Editing a minibinder against a fission yeast sulfurtransferase

The target was the probable 3-mercaptopyruvate sulfurtransferase (tum1) of Schizosaccharomyces pombe.

Target sequence: MFSVGKKISFILPIKGVLQKLKDNAQKTVLLDATWYLPTDTKNGKKEYLESRLPGAQYFDIDEAKDHKNPLPHMLPPADEFASYVGKLGIDRNTNVIIYDRKGFFSSPRVFWTFKVFGHEHVFLFPNAFNAWKTEGLELETGEPRTPKPVVYEGAKLNKDLVASFDDIVKVIESPDAAGVHIVDARAHERFLGNVPESRPGLASGHIPTSINIPFTETTAAGITAPKPEEDLEKVFSSHGLTDKSVPIITSCGSGVTASVLFAALKECGFKDVRVYDESWSGYGKRANEDSSLLATGP

Starting binder: DLTEVEMYIIMAYWLFELAREYLEEGKYDRALQLVNLALKYAHRAHELSKKYGHTDLAEEAKRMIEEIEKLRQEIEDAMQS

This is the structural model for those sequences.
């Protein structure tokens, strides 16, 4: 039986993107959020400057951060977020459609960042370049446009979407805290503690009580798009995540791939999902100094 | 769900507006690139709408071609100043 319940998805296929571009009543900005691991030879900003979806602006997760915090990619203060996106021509009423060249890798981090600061009109466009090419649409090349800056009002951090180290400690100090799941998006061997971390000073292992769902289990064709919702539900249920009301905290190395899990969980209707922004970059340093914070193995 | 004709009309309009913004910024090579692409899509929309018998869309595409050609002339004039 087909049951047509209206579901508002923030993950848009190309025709959904085109519909947003058509909406003359509401301003739309395309964001290129392409980012690569530090060990990668590619550079997202350089690629953006060479080619982009027509009119796209670049969102640099290494610039839009808390510059006073030595940890990578920490959320900026709300006023600095507002200033940053305002320089991109984005105000509170702007439709923001976010893509990355890998497909579904760094764009969820930027999506989460907008959600954290209360921006409701934000969407993900996975597999953007292939979808664009398949429809016979061309990329823009040459010097990108310089948007007119606007004022972004009302940015305020939503603590319901962010977990702190103290939040993690509360979960692990309650052995019967069956009501909260910590989910680690890292590769399995890092979770087990079988390989050293690439950043110095980090313990090898995972947060006690956490479960491992490498983010690649939630994606299709490598990391080009999320799996369909039905398959995502199977992935999560196979890891014991079936109750959509149970609080979930996602973690990874630095908060980028934890945001992939955030987006996938929200698409499946999980109601209470937070990202642990420090992730292993912060936690692993503490676990190196305090073995009660560290687990290894399955 | 958008038809192929509607997609090209949407994209032609989007690119037309972007080309105007680049013209205002004095980025004439980029403005010319985008207005030419807008014109390509408007012509494709016109061609397909006629093929499929969509008379109202064919008229819309024709009006778009005329407006896009005016903008291209403005860009070309600015490039010579």
């Amino acid at each position: 039986m087909f049951s047509v319940g209206k579901k508002i998805s923030f993950i848009l296929p190309i025709k959904g993107v085109l519909q947003k571009l058509k909406d003359n009543a509401q301003k739309t900005v395309l964001l290129d959020a392409t980012w690569y691991l530090p060990t990668d030879t590619k550079n997202g900003k350089k690629e953006y400057l060479e080619s982009r979806l027509p009119g796209a602006q670049y969102f640099d997760i290494d610039e839009a951060k808390d510059h006073k915090n030595p940890l990578p990619h920490m959320l900026p203060p709300a006023d600095e977020f507002a200033s940053y996106v305002g320089k991109l021509g984005i105000d509170r009423n702007t439709n923001v459609i976010i893509y990355d060249r890998k497909g579904f890798f760094s764009s969820p981090r930027v999506f989460w960042t907008f959600k954290v600061f209360g921006h409701e009109h934000v969407f993900l466009f996975p597999n953007a370049f292939n979808a664009w090419k398949t429809e016979g649409l061309e990329l823009e090349t040459g010097e990108p446009r310089t948007p007119k800056p606007v004022v972004y009002e009302g940015a305020k951090l939503n603590k319901d979407l962010v977990a702190s180290f103290d939040d993690i400690v509360k979960v692990i100090e309650s052995p019967d805290a069956a009501g909260v799941h910590i989910v680690d998006a890292r590769a399995h061997e890092r979770f087990l503690g079988n390989v050293p971390e690439s950043r110095p000073g980090l313990a090898s292992g995972h947060i006690p009580t956490s479960i491992n769902i490498p983010f690649t289990e939630t994606t299709a064709a490598g990391i080009t798009a999320p799996k369909p919702e039905e398959d995502l539900e199977k992935v999560f249920s196979s890891h014991g995540l079936t109750d959509k009301s149970v609080p979930i905290i996602t973690s990874c190395g630095s908060g980028v791939t934890a945001s992939v899990l955030f987006a996938a969980l929200k698409e499946c209707g999980f109601k209470d999902v937070r990202v642990y922004d420090e992730s292993w970059s912060g936690y692993g340093k503490r676990a190196n100094e305090d073995s009660s914070l560290l687990a290894t193995g399955p | 769900d958008l038809t192929e004709v509607e997609m090209y009309i949407i994209m032609a309009y989007w690119l037309f507006e972007l080309a105007r913004e680049y013209l205002e910024e004095g980025k004439y090579d980029r403005a010319l690139q985008l207005v030419n692409l807008a014109l390509k899509y408007a012509h494709r929309a016109h061609e397909l709408s006629k093929k499929y018998g969509h008379t109202d869309l064919a008229e819309e595409a024709k009006r778009m071609i005329e407006e896009i050609e005016k903008l291209r002339q403005e860009i070309e004039d600015a490039m010579q100043s």

All structures and binding outcomes described here were computed, and none was measured.

1. L15I/Q33E probably scored below the starting design, which remained the running best. In the binder's first helix, Ile15 lay against target Pro54 as Leu15 had. In its second helix, Glu33 lost the hydrogen bond that Gln33 made to target Thr141. The salt bridge from binder Glu24 to target Lys148 also disappeared. These losses, or isoleucine's poorer fit to a helix, may have mattered, but neither edit was tested alone.

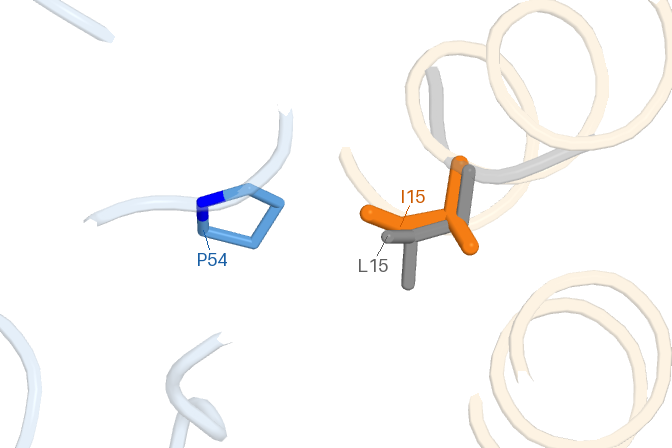
L15I beside target Pro54, with the old side chain in gray, the new one in orange and the target in blue. Only one of the repeated predictions is pictured each time, with dashes for its possible hydrogen bonds; the description keeps to bonds found in a majority of the models.

2. M7K/I10M made predicted binding far weaker and was dropped. In the binder's first helix, Met7 had rested against target Leu18, Glu135 and Leu137, and Ile10 against target Leu18 and Lys22. Both edits thus altered a largely hydrophobic patch, but the mutant could not be placed reliably on the target, leaving no new contacts to interpret.

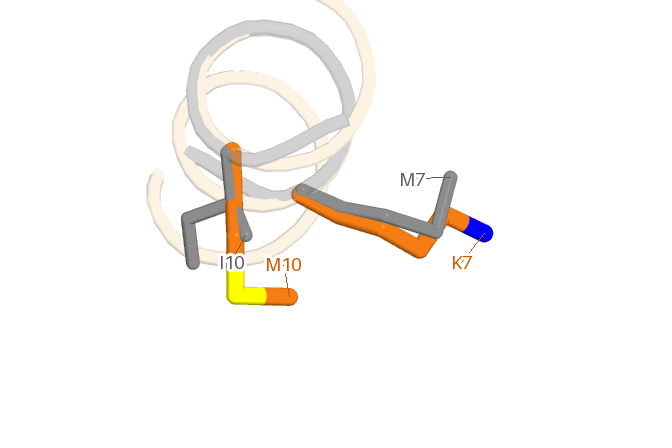
M7K/I10M, with the old binder overlaid on the new pose and no target residue near enough to draw.

3. M7K/Y41F scored level with the running best and was not kept. The binder adopted a different pose, in which neither new residue held a lasting contact. Binder Tyr41, in the second helix, had touched target Leu137 and hydrogen-bonded to the backbone of target Glu138, a bond that phenylalanine has no hydroxyl to make. The contacts do not explain the tie.

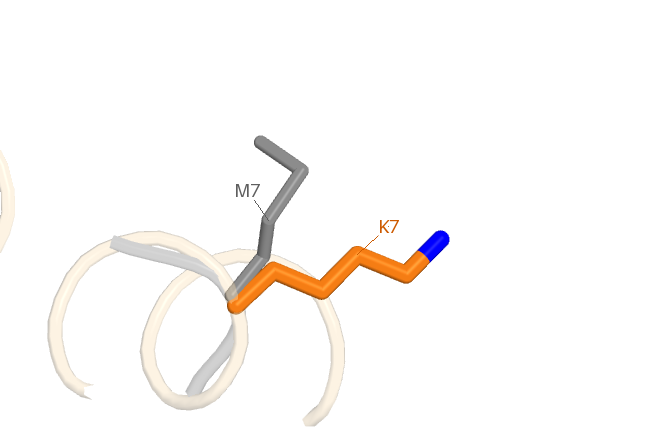
M7K, with the old binder overlaid on the new pose and no target residue within drawing range.

4. M7K/M64L/R72L was predicted to stabilize the complex and became the running best. Binder Lys7 kept methionine's contacts with target Leu18, Glu135 and Leu137, adding a salt bridge to Glu135 and a hydrogen bond to its backbone. Lysine can suit the rim of a hydrophobic patch, where its carbon chain covers nonpolar surface and its charged tip reaches an acid. Binder Ile10 also gained contact with target Leu21, while positions 64 and 72, in the third helix, stayed off the interface. Lys7 is a plausible source of the gain, but it was not isolated and had brought no improvement alongside other edits.

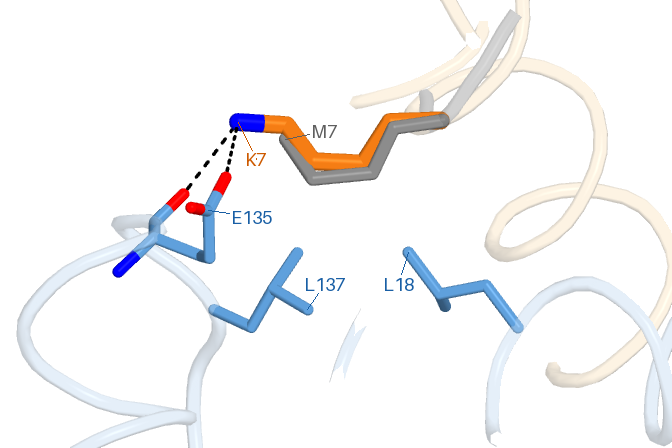
M7K with target Leu18, Glu135 and Leu137.

5. Y13L/L64M/L72R left predicted binding about the same, so the running best stood. Binder Tyr13, in the first helix, had no consistent partner, and Leu13 only grazed target Asn24. The other two edits restored the original third helix, still away from the target. The tie suggests that the two leucines there contributed little, unless Leu13 offset their removal.

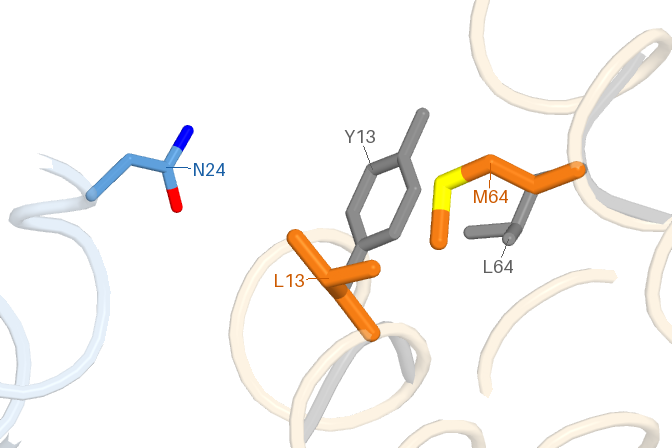
Y13L/L64M with target Asn24.

6. L15M/L64M/L72R scored below the running best and was discarded. Binder Met15 still met target Pro54, and binder Tyr13 gained a hydrogen bond to target Asn24. However, binder Leu18 and Leu34 lost touch with target Arg145 and Glu140, respectively. The longer, more flexible methionine may have unsettled the surrounding packing, although the third-helix reversions could share the blame.

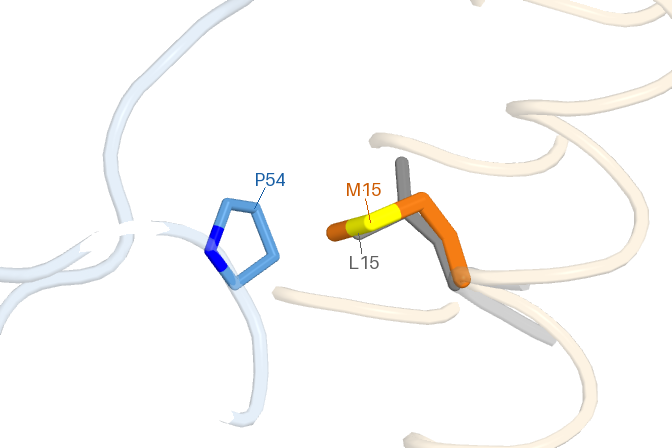
L15M with target Pro54.

7. E17Q/L64M/L72R gave slightly weaker predicted binding and was set aside. Glutamine removed a negative charge from the binder's first helix, but none of the three positions engaged the target before or after. The contacts offer no reason for the small decline.

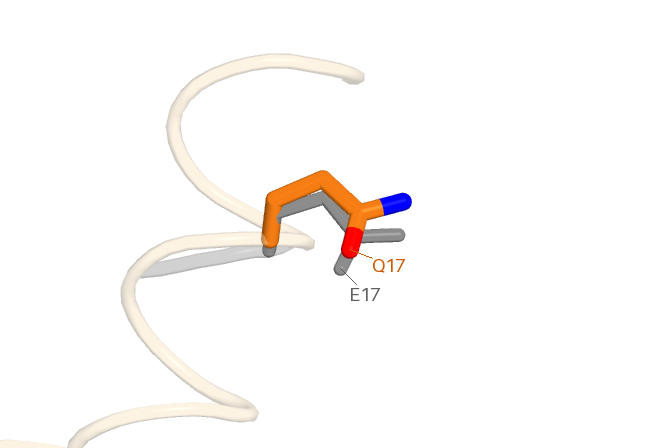
E17Q, with no target residue close enough to show.

8. L37I/L64M/L72R was predicted to destabilize the complex and was not carried forward. In the binder's second helix, Ile37 leaned on target Glu138 just as Leu37 had, yet the first helix's contacts changed. Binder Ile10, Trp14 and Leu18 lost target Leu21, Thr28 and Arg145, respectively, while binder Tyr13 gained a hydrogen bond to target Gln26 and Trp14 reached target Ala25. Isoleucine branches closer to the backbone than leucine and may have altered how the helices sat, though it was not tested apart from the reversions.

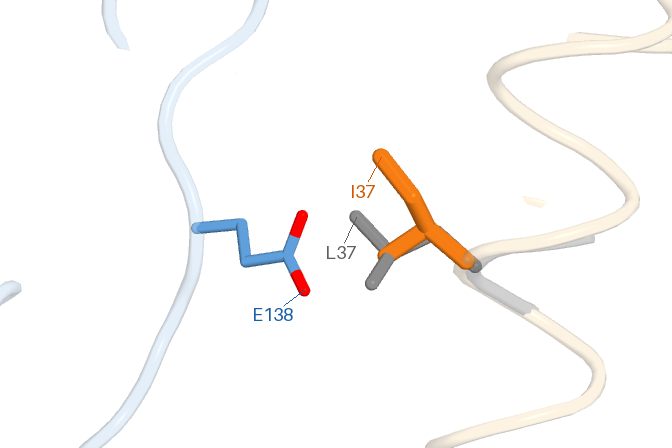
L37I with target Glu138.

9. E17D/L64M/L72R probably scored below the running best, which stayed in place. Like the glutamate before it, binder Asp17 found no stable partner on the target, and neither did positions 64 and 72. Aspartate is a poorer helix former than glutamate, which could matter here, but the contacts give no explanation.

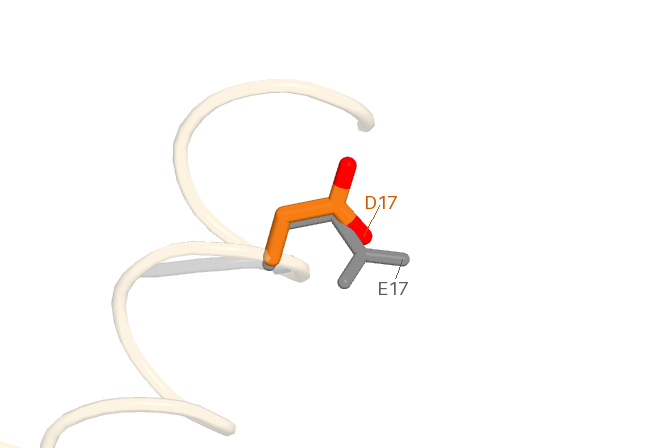
E17D, with no target residue near enough to appear.

10. D1S/L2P/T3E/E17L/L34M scored slightly above the running best and replaced it. In the binder's opening loop, position 1 stayed free, Pro2 gave up leucine's contacts with target Lys15 and Leu18, and the previously unengaged position 3 formed a salt bridge to that lysine. Binder Leu17 reached target Ala25 and Gln26, which none of the polar residues tried there had done, and Met34 kept leucine's contact with target Glu140. Elsewhere, binder Glu6 paired with target Lys22, and binder Tyr13 and Trp14 met target Ala25, while binder Trp14 and Leu18 lost target Thr28 and Arg145, respectively. The new charge pairs and packing may have narrowly outweighed the losses, but no single edit can take the credit.

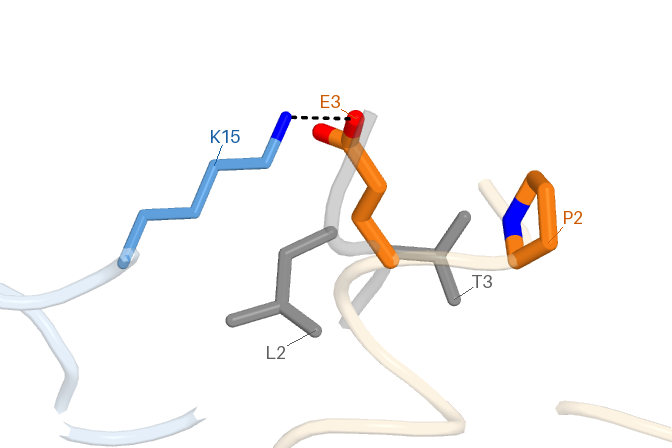
L2P/T3E with target Lys15, the old binder superimposed on the new pose.

11. Y8W/M11F/E25T/L37N made no clear difference to predicted binding and was not retained. In the binder's first helix, Trp8 settled against target Gly136 and Leu137, where Tyr8 had only skimmed Glu135 and Leu137. Binder Phe11 kept methionine's contacts with target Trp132 and Leu137 but exchanged Leu18 for Pro54. Meanwhile, binder Thr25 lost glutamate's hydrogen bond to the backbone of target Thr146, Asn37 scarcely reached target Glu138, and Glu4 came near the like-charged target Glu135. Binder Tyr41 gained contacts and Tyr22 lost some, so benefits and costs may have cancelled.

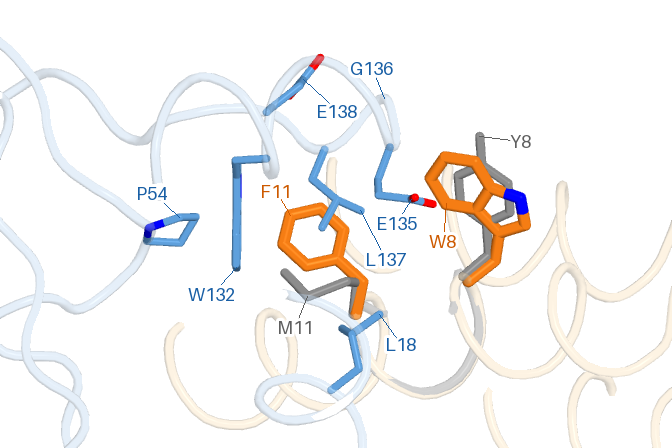
M11F/Y8W with target Leu18, Pro54, Trp132, Glu135, Gly136, Leu137 and Glu138.

12. E6D/M11Y/E25H/M34A scored far below the running best and was rejected. No dependable binding pose emerged, so only the old contacts offer clues. Binder Glu6 had paired with target Lys22, Met11 had sat among target Leu18, Trp132 and Leu137, Glu25 had bonded to the backbone of target Thr146, and Met34 had touched target Glu140. A tyrosine hydroxyl could be costly in that hydrophobic patch, and alanine could leave a gap, but any of the four edits may have contributed.

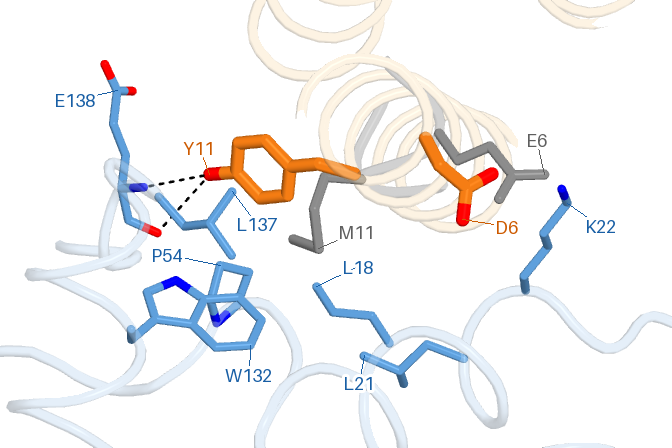
M11Y/E6D with target Leu18, Leu21, Lys22, Pro54, Trp132, Leu137 and Glu138.

13. S1D/P2L/E3T/R20E/Q33E gave slightly stronger predicted binding and became the running best. The first three edits restored the binder's original loop, giving up the salt bridge from Glu3 to target Lys15. In return, binder Leu2 made a backbone hydrogen bond to Lys15 and lay against target Leu18 and Gln19, none of which proline had done. Binder positions 1 and 20 stayed off the target, and Glu33 lost glutamine's faint contact with target Thr141. Leu2 may have anchored the loop better, but its effect cannot be separated from the charge changes.

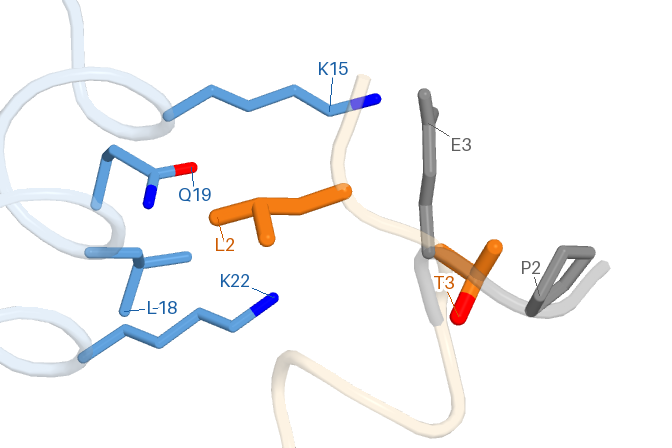
P2L/E3T with target Lys15, Leu18, Gln19 and Lys22, the old binder superimposed on the new pose.

14. Y13N/E21W/K40N scored about even with the running best and was not adopted. In the binder's first helix, position 13 remained unengaged, and Trp21 replaced a salt bridge to target Arg145 with packing against Arg145 and Gln26. In the second helix, Asn40 lost lysine's salt bridge to target Glu138. Binder Leu2 also let go of target Lys15 and Leu18. Possibly in compensation, binder Glu25 took over the pairing with Arg145 and Trp14 pressed against target Pro54.

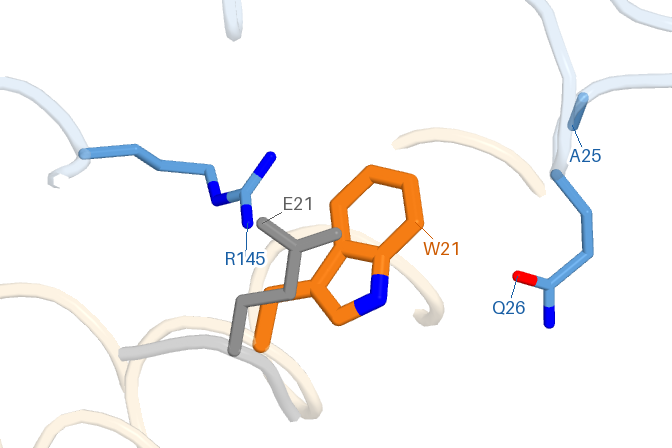
E21W with target Ala25, Gln26 and Arg145.

Mutant 13 was the best overall, scoring far above the start with a confidently predicted interface. Its net edits were M7K/E17L/R20E/Q33E/L34M/M64L/R72L.

Final binder: DLTEVEKYIIMAYWLFLLAEEYLEEGKYDRALEMVNLALKYAHRAHELSKKYGHTDLAEEAKRLIEEIEKLLQEIEDAMQS

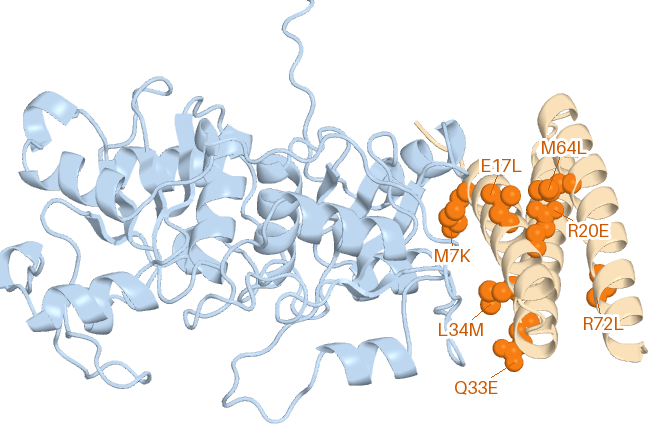
The final complex, with the target in pale blue, the binder in pale orange and the side chains that differ from the start as orange spheres.

Against this target, the predictions favor a first helix with a hydrophobic face. Binder Ile10, Met11 and Trp14, helped by Leu2 in the loop, covered the patch formed by target Leu18, Leu21, Trp132 and Leu137, while binder Leu15 and Leu18 covered target Pro54. From the second helix, Met34, Leu37 and Tyr41 lay along the target loop from Leu137 to Glu140.

Around that face, they favor long, complementary charges: binder Glu6, Glu21 and Glu24 opposite target Lys22, Arg145 and Lys148, and binder Lys7, Lys27, Arg30 and Lys40 opposite target Glu135, Glu143, Glu140 and Glu138. Binder Trp14, Tyr22 and Tyr41 combined aromatic packing with hydrogen bonds to the target's backbone. Several of these positions were never edited, so their roles rest on modelled contacts alone.

The predictions argue for caution with isoleucine or methionine at binder position 15, isoleucine at 37 and, more mildly, glutamine or aspartate at 17, although each came with other edits. They most strongly disfavor the combinations M7K/I10M and E6D/M11Y/E25H/M34A, and they show no net benefit from adding large aromatics while giving up existing polar contacts.